# An antibody Fv against an ArnR1-like winged helix-turn-helix protein

The target was an ArnR1-like winged helix-turn-helix domain-containing protein, possibly represented here by a single domain. The site faced by the antibody combined helical surface with neighbouring strands and loops.

Target sequence: MEILIDILKAVAEGKEKPTHIMYRANLSWIRLKKQLNFLLNQELLLEISVDNGTIYKMTPKGKEVLEYFKRLEGELYNKKTKTLPTEVYAHYK

Starting Fv: VH: QVQLQESGAGLVKPSETLSLTCGVAGGSISSGDWSWIRQPPGKGLEWIGEIWGLRGTYYNPSLKSRVTISVDTSKSQFSLKLSSVTAADTAVYYCARADISDSDYEYFDYWGQGTLVTVSS VL: DIQMTQSPSILSASVGDRVTITCRASQSIGNGLAWYQQKPGKAPTLVIYDASKLQSGVPSRFSGTESGTEFTLTISSLQPDDFATYYCQQGYGPPFTFGQGTKLEIK

Modelled complex:
């Protein structure tokens, strides 16, 4: 989960080349290729052919998934923005 | 067992396009990472680029804009085109597969026998 | 690009000798290092991967070690079949780069 989100964050920052994503997400090339294949199959990324090989861009679904994760992360770890306790339990959809 | 064999013209004129094909037997071409690697006579090895997942490509920056690697699944082949060749492109050309076992790193465990391509007028 | 510096360029040895070849990466590559053997007119063959794992069919006299960015290939008792050129290769990320090679010659 965290590896996949780190890749989405790298792409959201503008890393399009797979080597730039690899170094930003601190992955080996083989691990990056496996994770990219998963993200492509889930339609969270698109691949585009260019002169130097392949680049990757976010889909609308990928942007939405990243936003949901960021909201969850904010609820779990950032207590400065809460003025009242929030109970997060079985009334999720 | 995967078996690889290079084919193509052994003599190419300067400024023209070098074109090679690698036949793949004993394995699925759609499931592998396929590379071209070259070796000038009496010298070391240089990785040219790869194709994976039928469409993902990465080319050595030292050769960028001149390299195209593609796959033909119906013939179980992948190909190299290297444009605008000079004498510096004279080398033995190998096709290779990186068969990723239990490793997070890319190594070439299956190689073709290699084919010499000479760039000369 | 990750540079692989291999030494020595030429190594002369006799059958039965213990020989060591070294390869240094210009940056960390983890254990993502392979050793290849190449005989004249033939393709390279994989000997060692992940710095220290023997490829299937490789004799146990071959071994590999790592310390930081320095990698070694050792042949504990040199046999006639071992005279060849050896290359290291980093498998961490493209462009995948090779050392310049070590020619192992009969003394």
């Amino acid at each position: 989960m965290e590896i996949l989100i780190d890749i989405l964050k790298a792409v959201a920052e503008g890393k399009e080349k797979p080597t730039h994503i690899m170094y930003r997400a601190n992955l080996s090339w083989i691990r990056l290729k496996k994770q990219l294949n998963f993200l492509l199959n889930q339609e969270l990324l698109l691949e585009i052919s260019v002169d130097n090989g392949t680049i990757y861009k976010m889909t609308p679904k990928g942007k939405e998934v990243l936003e949901y994760f960021k909201r969850l992360e904010g609820e779990l770890y950032n207590k400065k923005t809460k003025t009242l306790p929030t109970e997060v339990y079985a009334h999720y959809k | 067992q995967v078996q690889l064999q290079e084919s193509g013209a052994g003599l190419v004129k300067p400024s023209e396009t070098l074109s090679l094909t690698c036949g793949v037997a004993g394995g699925s071409i759609s499931s592998g990472d396929w590379s071209w690697i070259r070796q000038p006579p009496g010298k070391g090895l240089e990785w040219i680029g790869e194709i994976w997942g039928l469409r993902g490509t990465y080319y050595n920056p030292s050769l960028k804009s001149r390299v195209t690697i593609s796959v033909d699944t119906s013939k179980s082949q992948f190909s190299l085109k290297l444009s605008s060749v000079t004498a510096a492109d004279t080398a033995v050309y190998y096709c290779a597969r990186a068969d990723i076992s239990d490793s997070d790193y890319e190594y070439f465990d299956y190689w073709g026998q290699g084919t010499l391509v000479t760039v000369s007028s | 690009d990750i540079q692989m510096t291999q030494s020595p360029s030429i190594l002369s040895a006799s059958v039965g000798d213990r020989v060591t070849i070294t390869c240094r990466a210009s940056q960390s590559i983890g254990n993502g290092l392979a050793w290849y053997q190449q005989k004249p007119g033939k393709a390279p063959t994989l000997v060692i991967y992940d710095a220290s794992k023997l490829q299937s069919g490789v004799p146990s006299r071959f071994s590999g070690t790592e310390s930081g960015t320095e990698f070694t290939l050792t042949i504990s008792s040199l046999q006639p079949d071992d005279f060849a050129t050896y290359y290291c290769q980093q498998g961490y990320g493209p462009p995948f780069t090779f050392g310049q090679g070590t020619k192992l010659e009969i003394k």

Computation, not experiment, underlay every structure and every reported effect on binding. Each trial was made on the running best, initially the starting Fv. Antibody residues are marked VH or VL, and numbering is sequential along each chain.

## The heavy chain and the helix bearing target Lys33

Trial 1 assessed VH Glu50Tyr with VH Tyr105Asn, and predicted binding was far weaker than that of the starting Fv. VH Glu50 had formed a salt bridge with target Lys33 and a hydrogen bond to target Trp29, whereas VH Tyr105 had only grazed target Ile30. The variant could not be placed reliably on the target. Loss of the charge pair was a plausible cause, although the two substitutions were not separated.

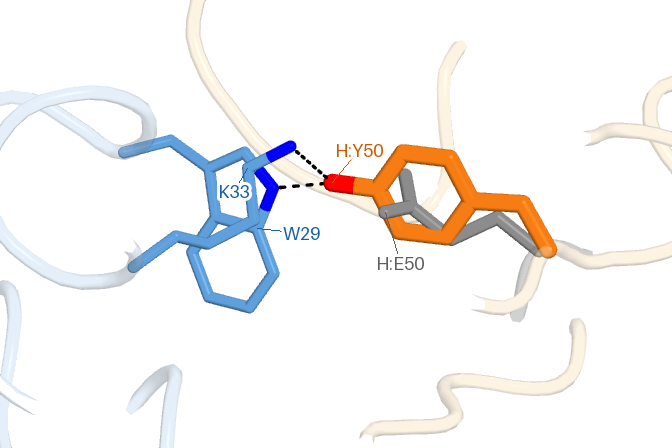
VH Glu50Tyr near target Trp29 and Lys33, with the old side chain in gray, the new one in orange and target residues in blue. The close-ups each come from a single predicted structure, whose polar contacts are dashed; some don't hold up in repeat predictions, and the text doesn't count them.

What VH Gly53Asn did in trial 2 was strengthen predicted binding, and the variant became the running best. The glycine, in CDR-H2, had made no lasting contact, while the asparagine rested against target Asn37, suggesting that a modest polar side chain could reach unused helical surface. Elsewhere, framework VH Ser65 gained a hydrogen bond to target Asn52, VH Asp104 lost its backbone hydrogen bond to target Ser28, and VH Glu106 left target Ile30.

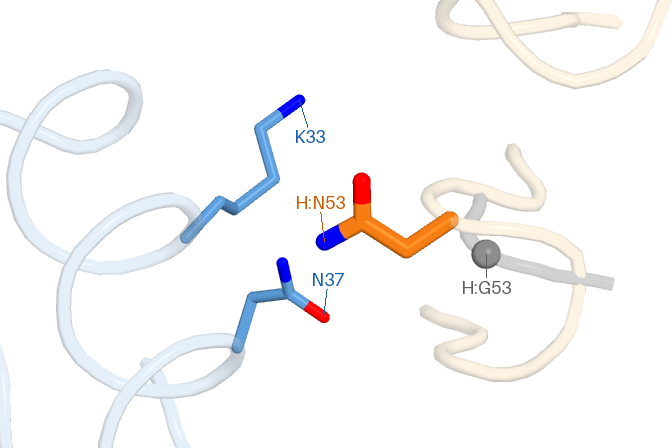
VH Gly53Asn beside target Lys33 and Asn37.

In trial 3, the VH Glu106Gln variant underperformed the running best in modelled binding. The CDR-H3 glutamate had formed a salt bridge with target Lys33. Glutamine, similar in size but neutral, hydrogen-bonded to that lysine and lay against target Ile30. The comparison implied that the charge itself mattered here.

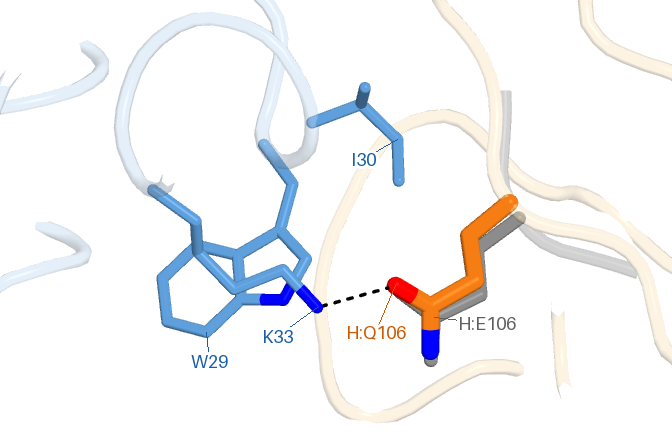
VH Glu106Gln with target Trp29, Ile30 and Lys33.

## CDR-H2 and CDR-L3, from target Trp29 to the strands

In the presence of VH Thr57Leu and VL Pro94Tyr, in trial 4, computed binding appeared greatly diminished. VH Thr57 had hydrogen-bonded to target Thr54 through backbone and side chain, and VL Pro94, in CDR-L3, had nestled against target Thr19 and Trp29. No dependable arrangement of the complex emerged. Either removing the threonine hydroxyl or crowding the proline's niche could have been responsible.

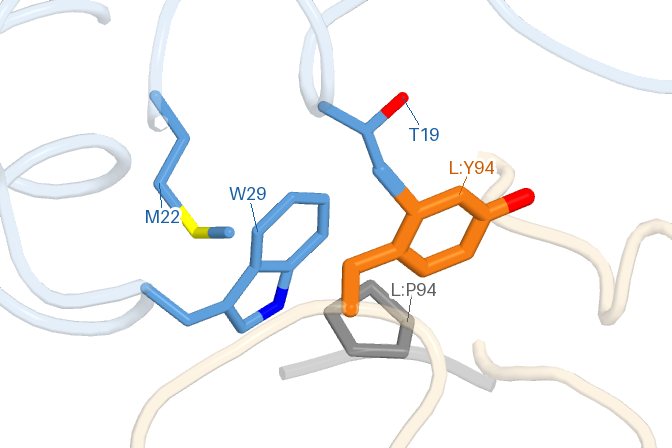
VL Pro94Tyr near target Thr19, Met22 and Trp29.

Trial 5 examined VH Trp52Glu, whose predicted binding was weaker than that of the running best. The tryptophan had covered both target Trp29 and Lys33. Glutamate kept contact with the lysine and added a salt bridge to it, but no longer reached target Trp29, and the backbone pairing of VH Thr57 with target Thr54 was lost. An extra charge pair apparently could not replace an aromatic face.

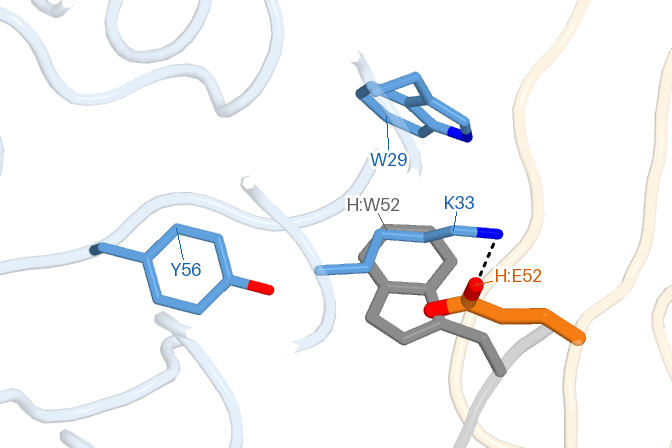
VH Trp52Glu among target Trp29, Lys33 and Tyr56.

What VH Tyr58His and VL Pro94His together did in trial 6 was weaken predicted binding severely. Both original residues had touched target Thr19 and Trp29, and the tyrosine had also reached target Pro18. The variant's position on the target was too uncertain for contacts to be assigned. The more polar imidazole rings may have suited this shared patch poorly, but neither could be blamed individually.

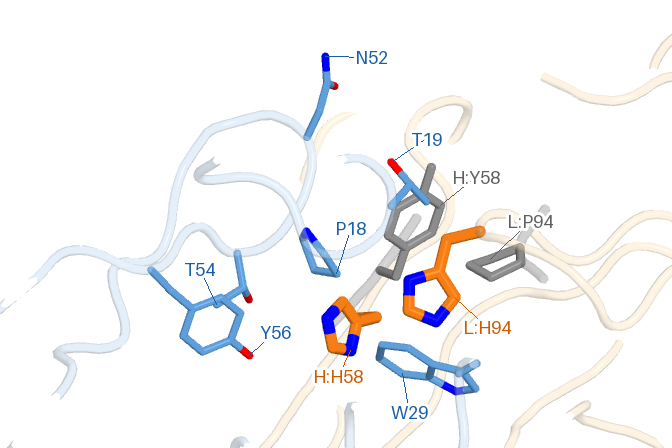
VH Tyr58His and VL Pro94His with target Pro18, Thr19, Trp29, Asn52, Thr54 and Tyr56.

The VH Gly56Trp variant of trial 7 fell far short of the running best in modelled binding. The glycine had only brushed target Glu47, Thr54 and Tyr56, while the indole pressed against target Leu40 and Glu47. Its neighbours, however, lost their packing: VH Trp52 with target Trp29, VH Asn53 with target Asn37, and VH Arg55 with target Glu47. The large ring probably made room for itself by displacing the loop.

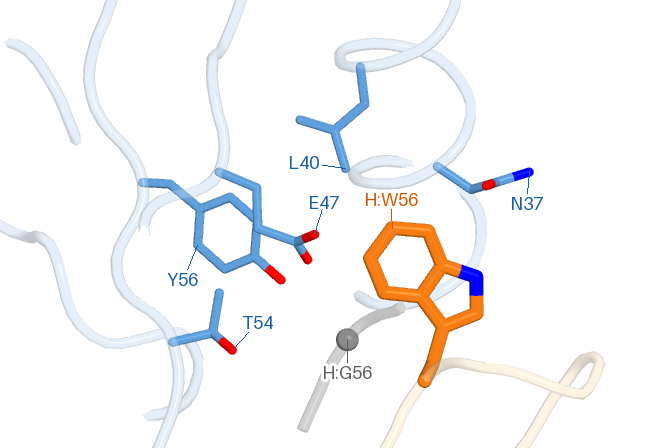
VH Gly56Trp near target Asn37, Leu40, Glu47, Thr54 and Tyr56.

With VH Glu50Trp present in trial 8, computed binding appeared sharply reduced. The salt bridge to target Lys33 gave way to packing against target Trp29, with which VH Tyr58 lost contact. New CDR-H3 contacts with target Ser28 and Arg31 did not compensate. This single substitution supported the suspicion from trial 1 that the position favoured an acid over a bulky ring.

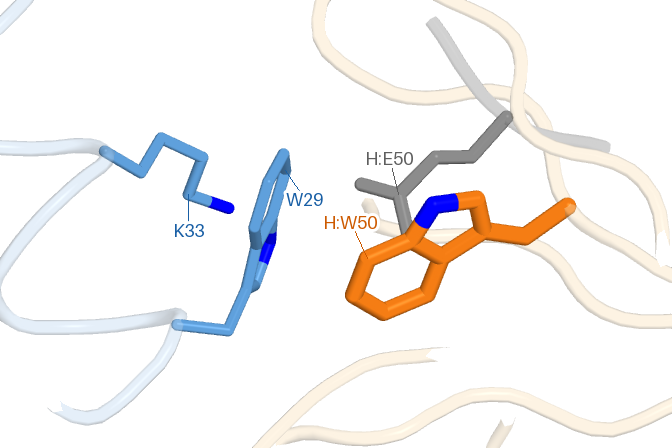
VH Glu50Trp beside target Trp29 and Lys33.

## The light-chain side of the interface

Trial 9 concerned VL Tyr92Trp, and its binding was predicted to be weaker than that of the running best. The CDR-L3 tyrosine had leaned on target Tyr23. Tryptophan gave up that contact and made a main-chain hydrogen bond with the backbone of target Trp29. Although CDR-H3 gained contacts with target Ser28, Ile30 and Arg31, the pairing of tyrosines seemed to be worth more.

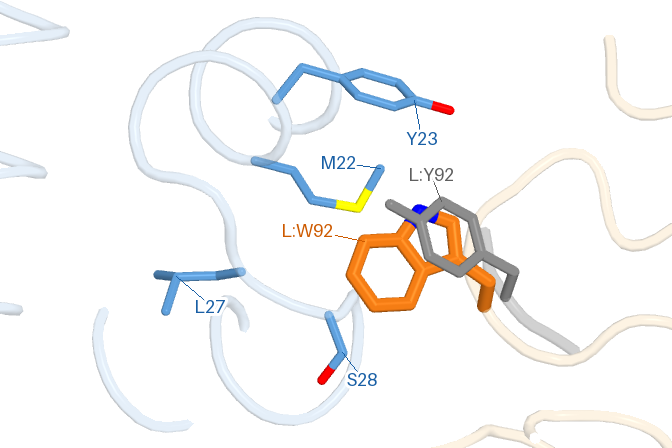
VL Tyr92Trp with target Met22, Tyr23, Leu27 and Ser28.

The effect of VL Phe96Leu in trial 10 was to weaken predicted binding. Phenylalanine had lain against target Trp29, whereas leucine made no persistent contact with the target. VH Glu106 gained a hydrogen bond to that tryptophan, and VH Tyr58 lost touch with target Pro18. Leucine preserved hydrophobicity but probably lacked the reach and flat face of the ring.

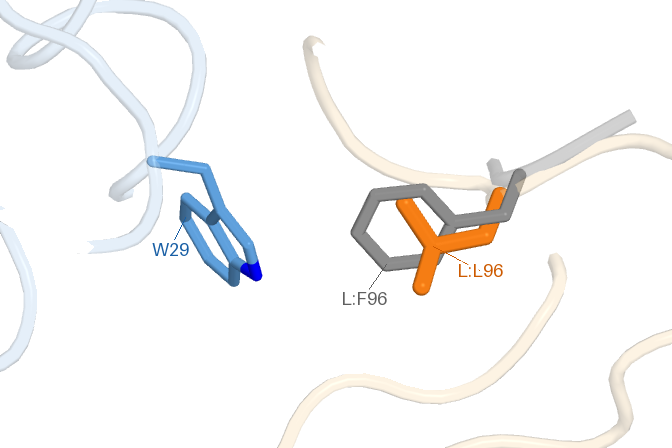
VL Phe96Leu beside target Trp29.

In trial 11, the variant carrying VH Glu50Asp and VL Pro94Ile underperformed the running best by a wide margin in modelled binding. Isoleucine retained the proline's contacts with target Thr19 and Trp29. Aspartate, one methylene shorter than glutamate, lost the salt bridge to target Lys33 and merely skimmed target Trp29. VH Trp52 also parted from that tryptophan, and VH Thr57 lost its backbone pairing with target Thr54. Insufficient reach of the acid was a likely explanation, though the bulkier isoleucine may have contributed.

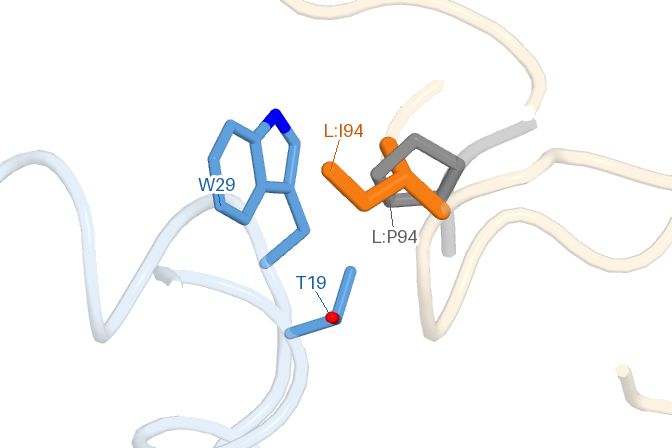
VL Pro94Ile next to target Thr19 and Trp29.

## Across the heavy-chain loops

In the presence of VH Gly32Ala, in trial 12, computed binding appeared diminished. Neither residue at this CDR-H1 position engaged the target steadily, so direct contacts did not explain the result. VH Asn53 lost its contact with target Asn37 and VH Thr57 lost hydrogen bonds to target Thr54, hinting that the glycine helped the adjacent CDR-H2 to settle.

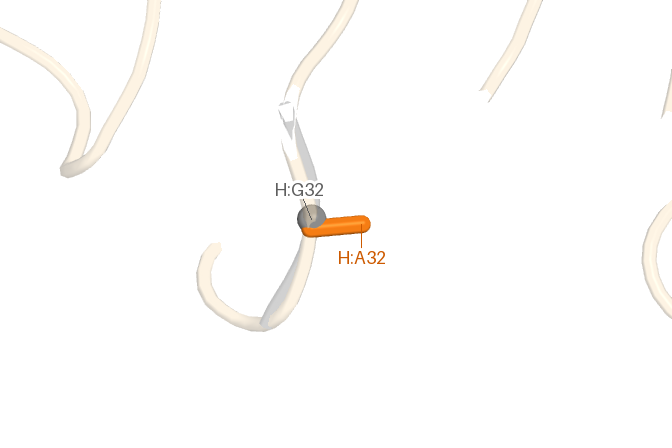
VH Gly32Ala, with no target residue near enough to be drawn.

Trial 13 assessed VH Gly56Ser with VH Asp102Arg, and predicted binding was stronger than that of the running best, so both were carried forward. Where glycine had made only glancing contact, serine hydrogen-bonded to target Glu47. VH position 102, in CDR-H3, had no stable target contact before or after. Hydrogen bonds also formed from VH Asn53 to target Asn37 and from VH Tyr58 to target Thr19, and VH Ile100 met target Ile30. Against this, VH Arg55 stopped packing against target Glu47, and VH Tyr59 lost its backbone pairing with target Asn52. A small hydroxyl plausibly fitted where tryptophan had not, but an indirect effect of the charge reversal could not be excluded.

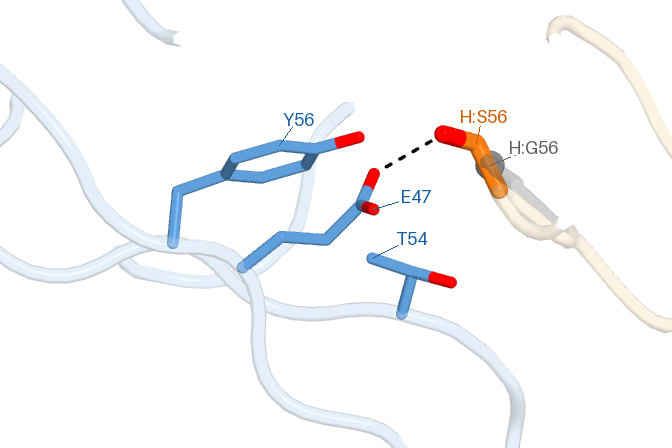
VH Gly56Ser near target Glu47, Thr54 and Tyr56.

What VH Tyr58Asn and VH Asp104Trp did in trial 14 was weaken predicted binding greatly. Asparagine still touched target Trp29 but gave up the tyrosine's contacts with target Pro18 and Thr19, including the hydrogen bond. In CDR-H3, tryptophan lay against target Arg31, with which aspartate had formed a salt bridge. The lost ring surface, the lost charge pair or both could have accounted for the decline.

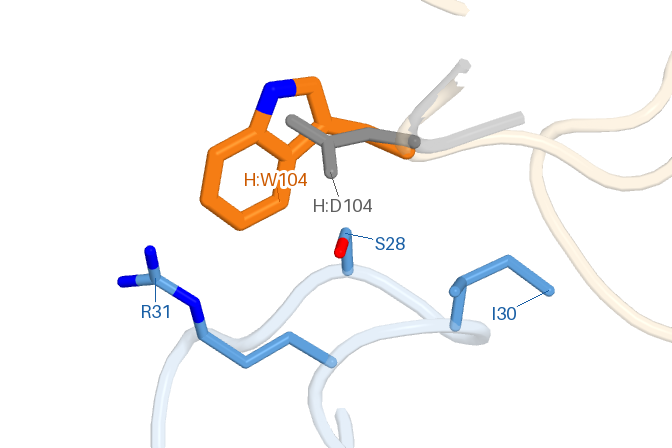
VH Asp104Trp with target Ser28, Ile30 and Arg31.

In trial 15, the VH Trp52Tyr variant outperformed the running best in modelled binding and replaced it. Tyrosine preserved the packing against target Trp29 and Lys33 and added a hydrogen bond to target Tyr56. Nearby, VH Asn53 switched its hydrogen bond from target Asn37 to the backbone of target Lys33, and VH Arg55 and Ser56 settled against target Glu47 and Thr54, respectively. VH Tyr58 lost its hydrogen bond to target Thr19. Taken with the glutamate of trial 5, this suggested that the position favoured an aromatic ring, particularly one tipped with a hydroxyl.

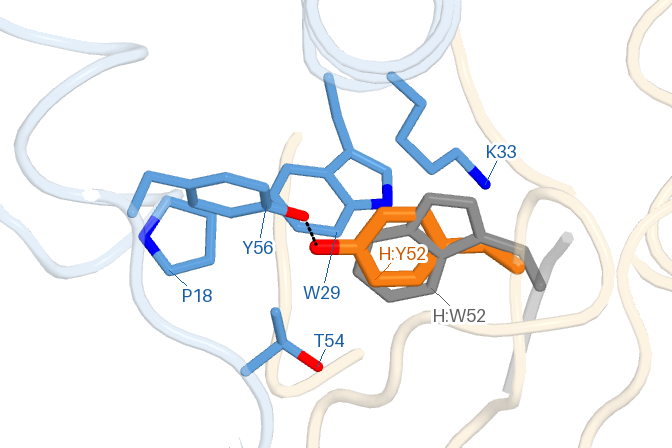
VH Trp52Tyr among target Pro18, Trp29, Lys33, Thr54 and Tyr56.

## The interface as a whole

The best design of the series carried VH Trp52Tyr, Gly53Asn, Gly56Ser and Asp102Arg, with VL unchanged. It ranked far above the starting Fv in predicted binding, and its interface was modelled with confidence.

Final Fv: VH: QVQLQESGAGLVKPSETLSLTCGVAGGSISSGDWSWIRQPPGKGLEWIGEIYNLRSTYYNPSLKSRVTISVDTSKSQFSLKLSSVTAADTAVYYCARADISRSDYEYFDYWGQGTLVTVSS VL: DIQMTQSPSILSASVGDRVTITCRASQSIGNGLAWYQQKPGKAPTLVIYDASKLQSGVPSRFSGTESGTEFTLTISSLQPDDFATYYCQQGYGPPFTFGQGTKLEIK

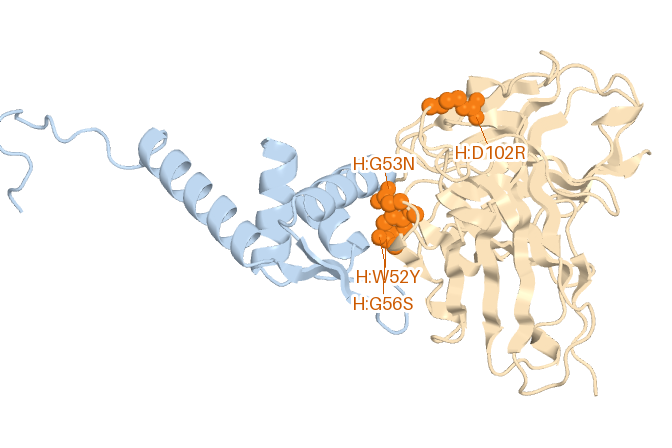
The whole final complex, with the target in pale blue, the Fv in pale orange and side chains that differ from the start as orange spheres.

The predictions favoured a binder that surrounded target Lys33 with acids and target Trp29 with rings. VH Asp33, Glu50 and Glu106 supplied the acids, and VH Tyr52 and Tyr58 joined VL Pro94 and Phe96 around the tryptophan. At the edges, VL Tyr92 met target Tyr23 and VH Asp104 paired with target Arg31. Along CDR-H2, the preferred design had small polar residues, VH Asn53 and Ser56, facing target Asn37 and Glu47, while the backbones of VH Thr57 and Tyr59 paired with target Thr54 and Asn52. Evidence for VH Ser56, Thr57, Tyr58, Arg102 and Asp104 and for VL Pro94 came only from paired substitutions, and VH Asp33 and Tyr59 were never varied.

The predictions disfavoured removing the negative charge at VH 50 or 106, giving up the ring at VH 52 or VL 96, placing tryptophan at VH 50, VH 56 or VL 92, and adding even a methyl group to VH Gly32. They favoured modest polar additions that left the charge pairs at target Lys33 and the packing around target Trp29 intact.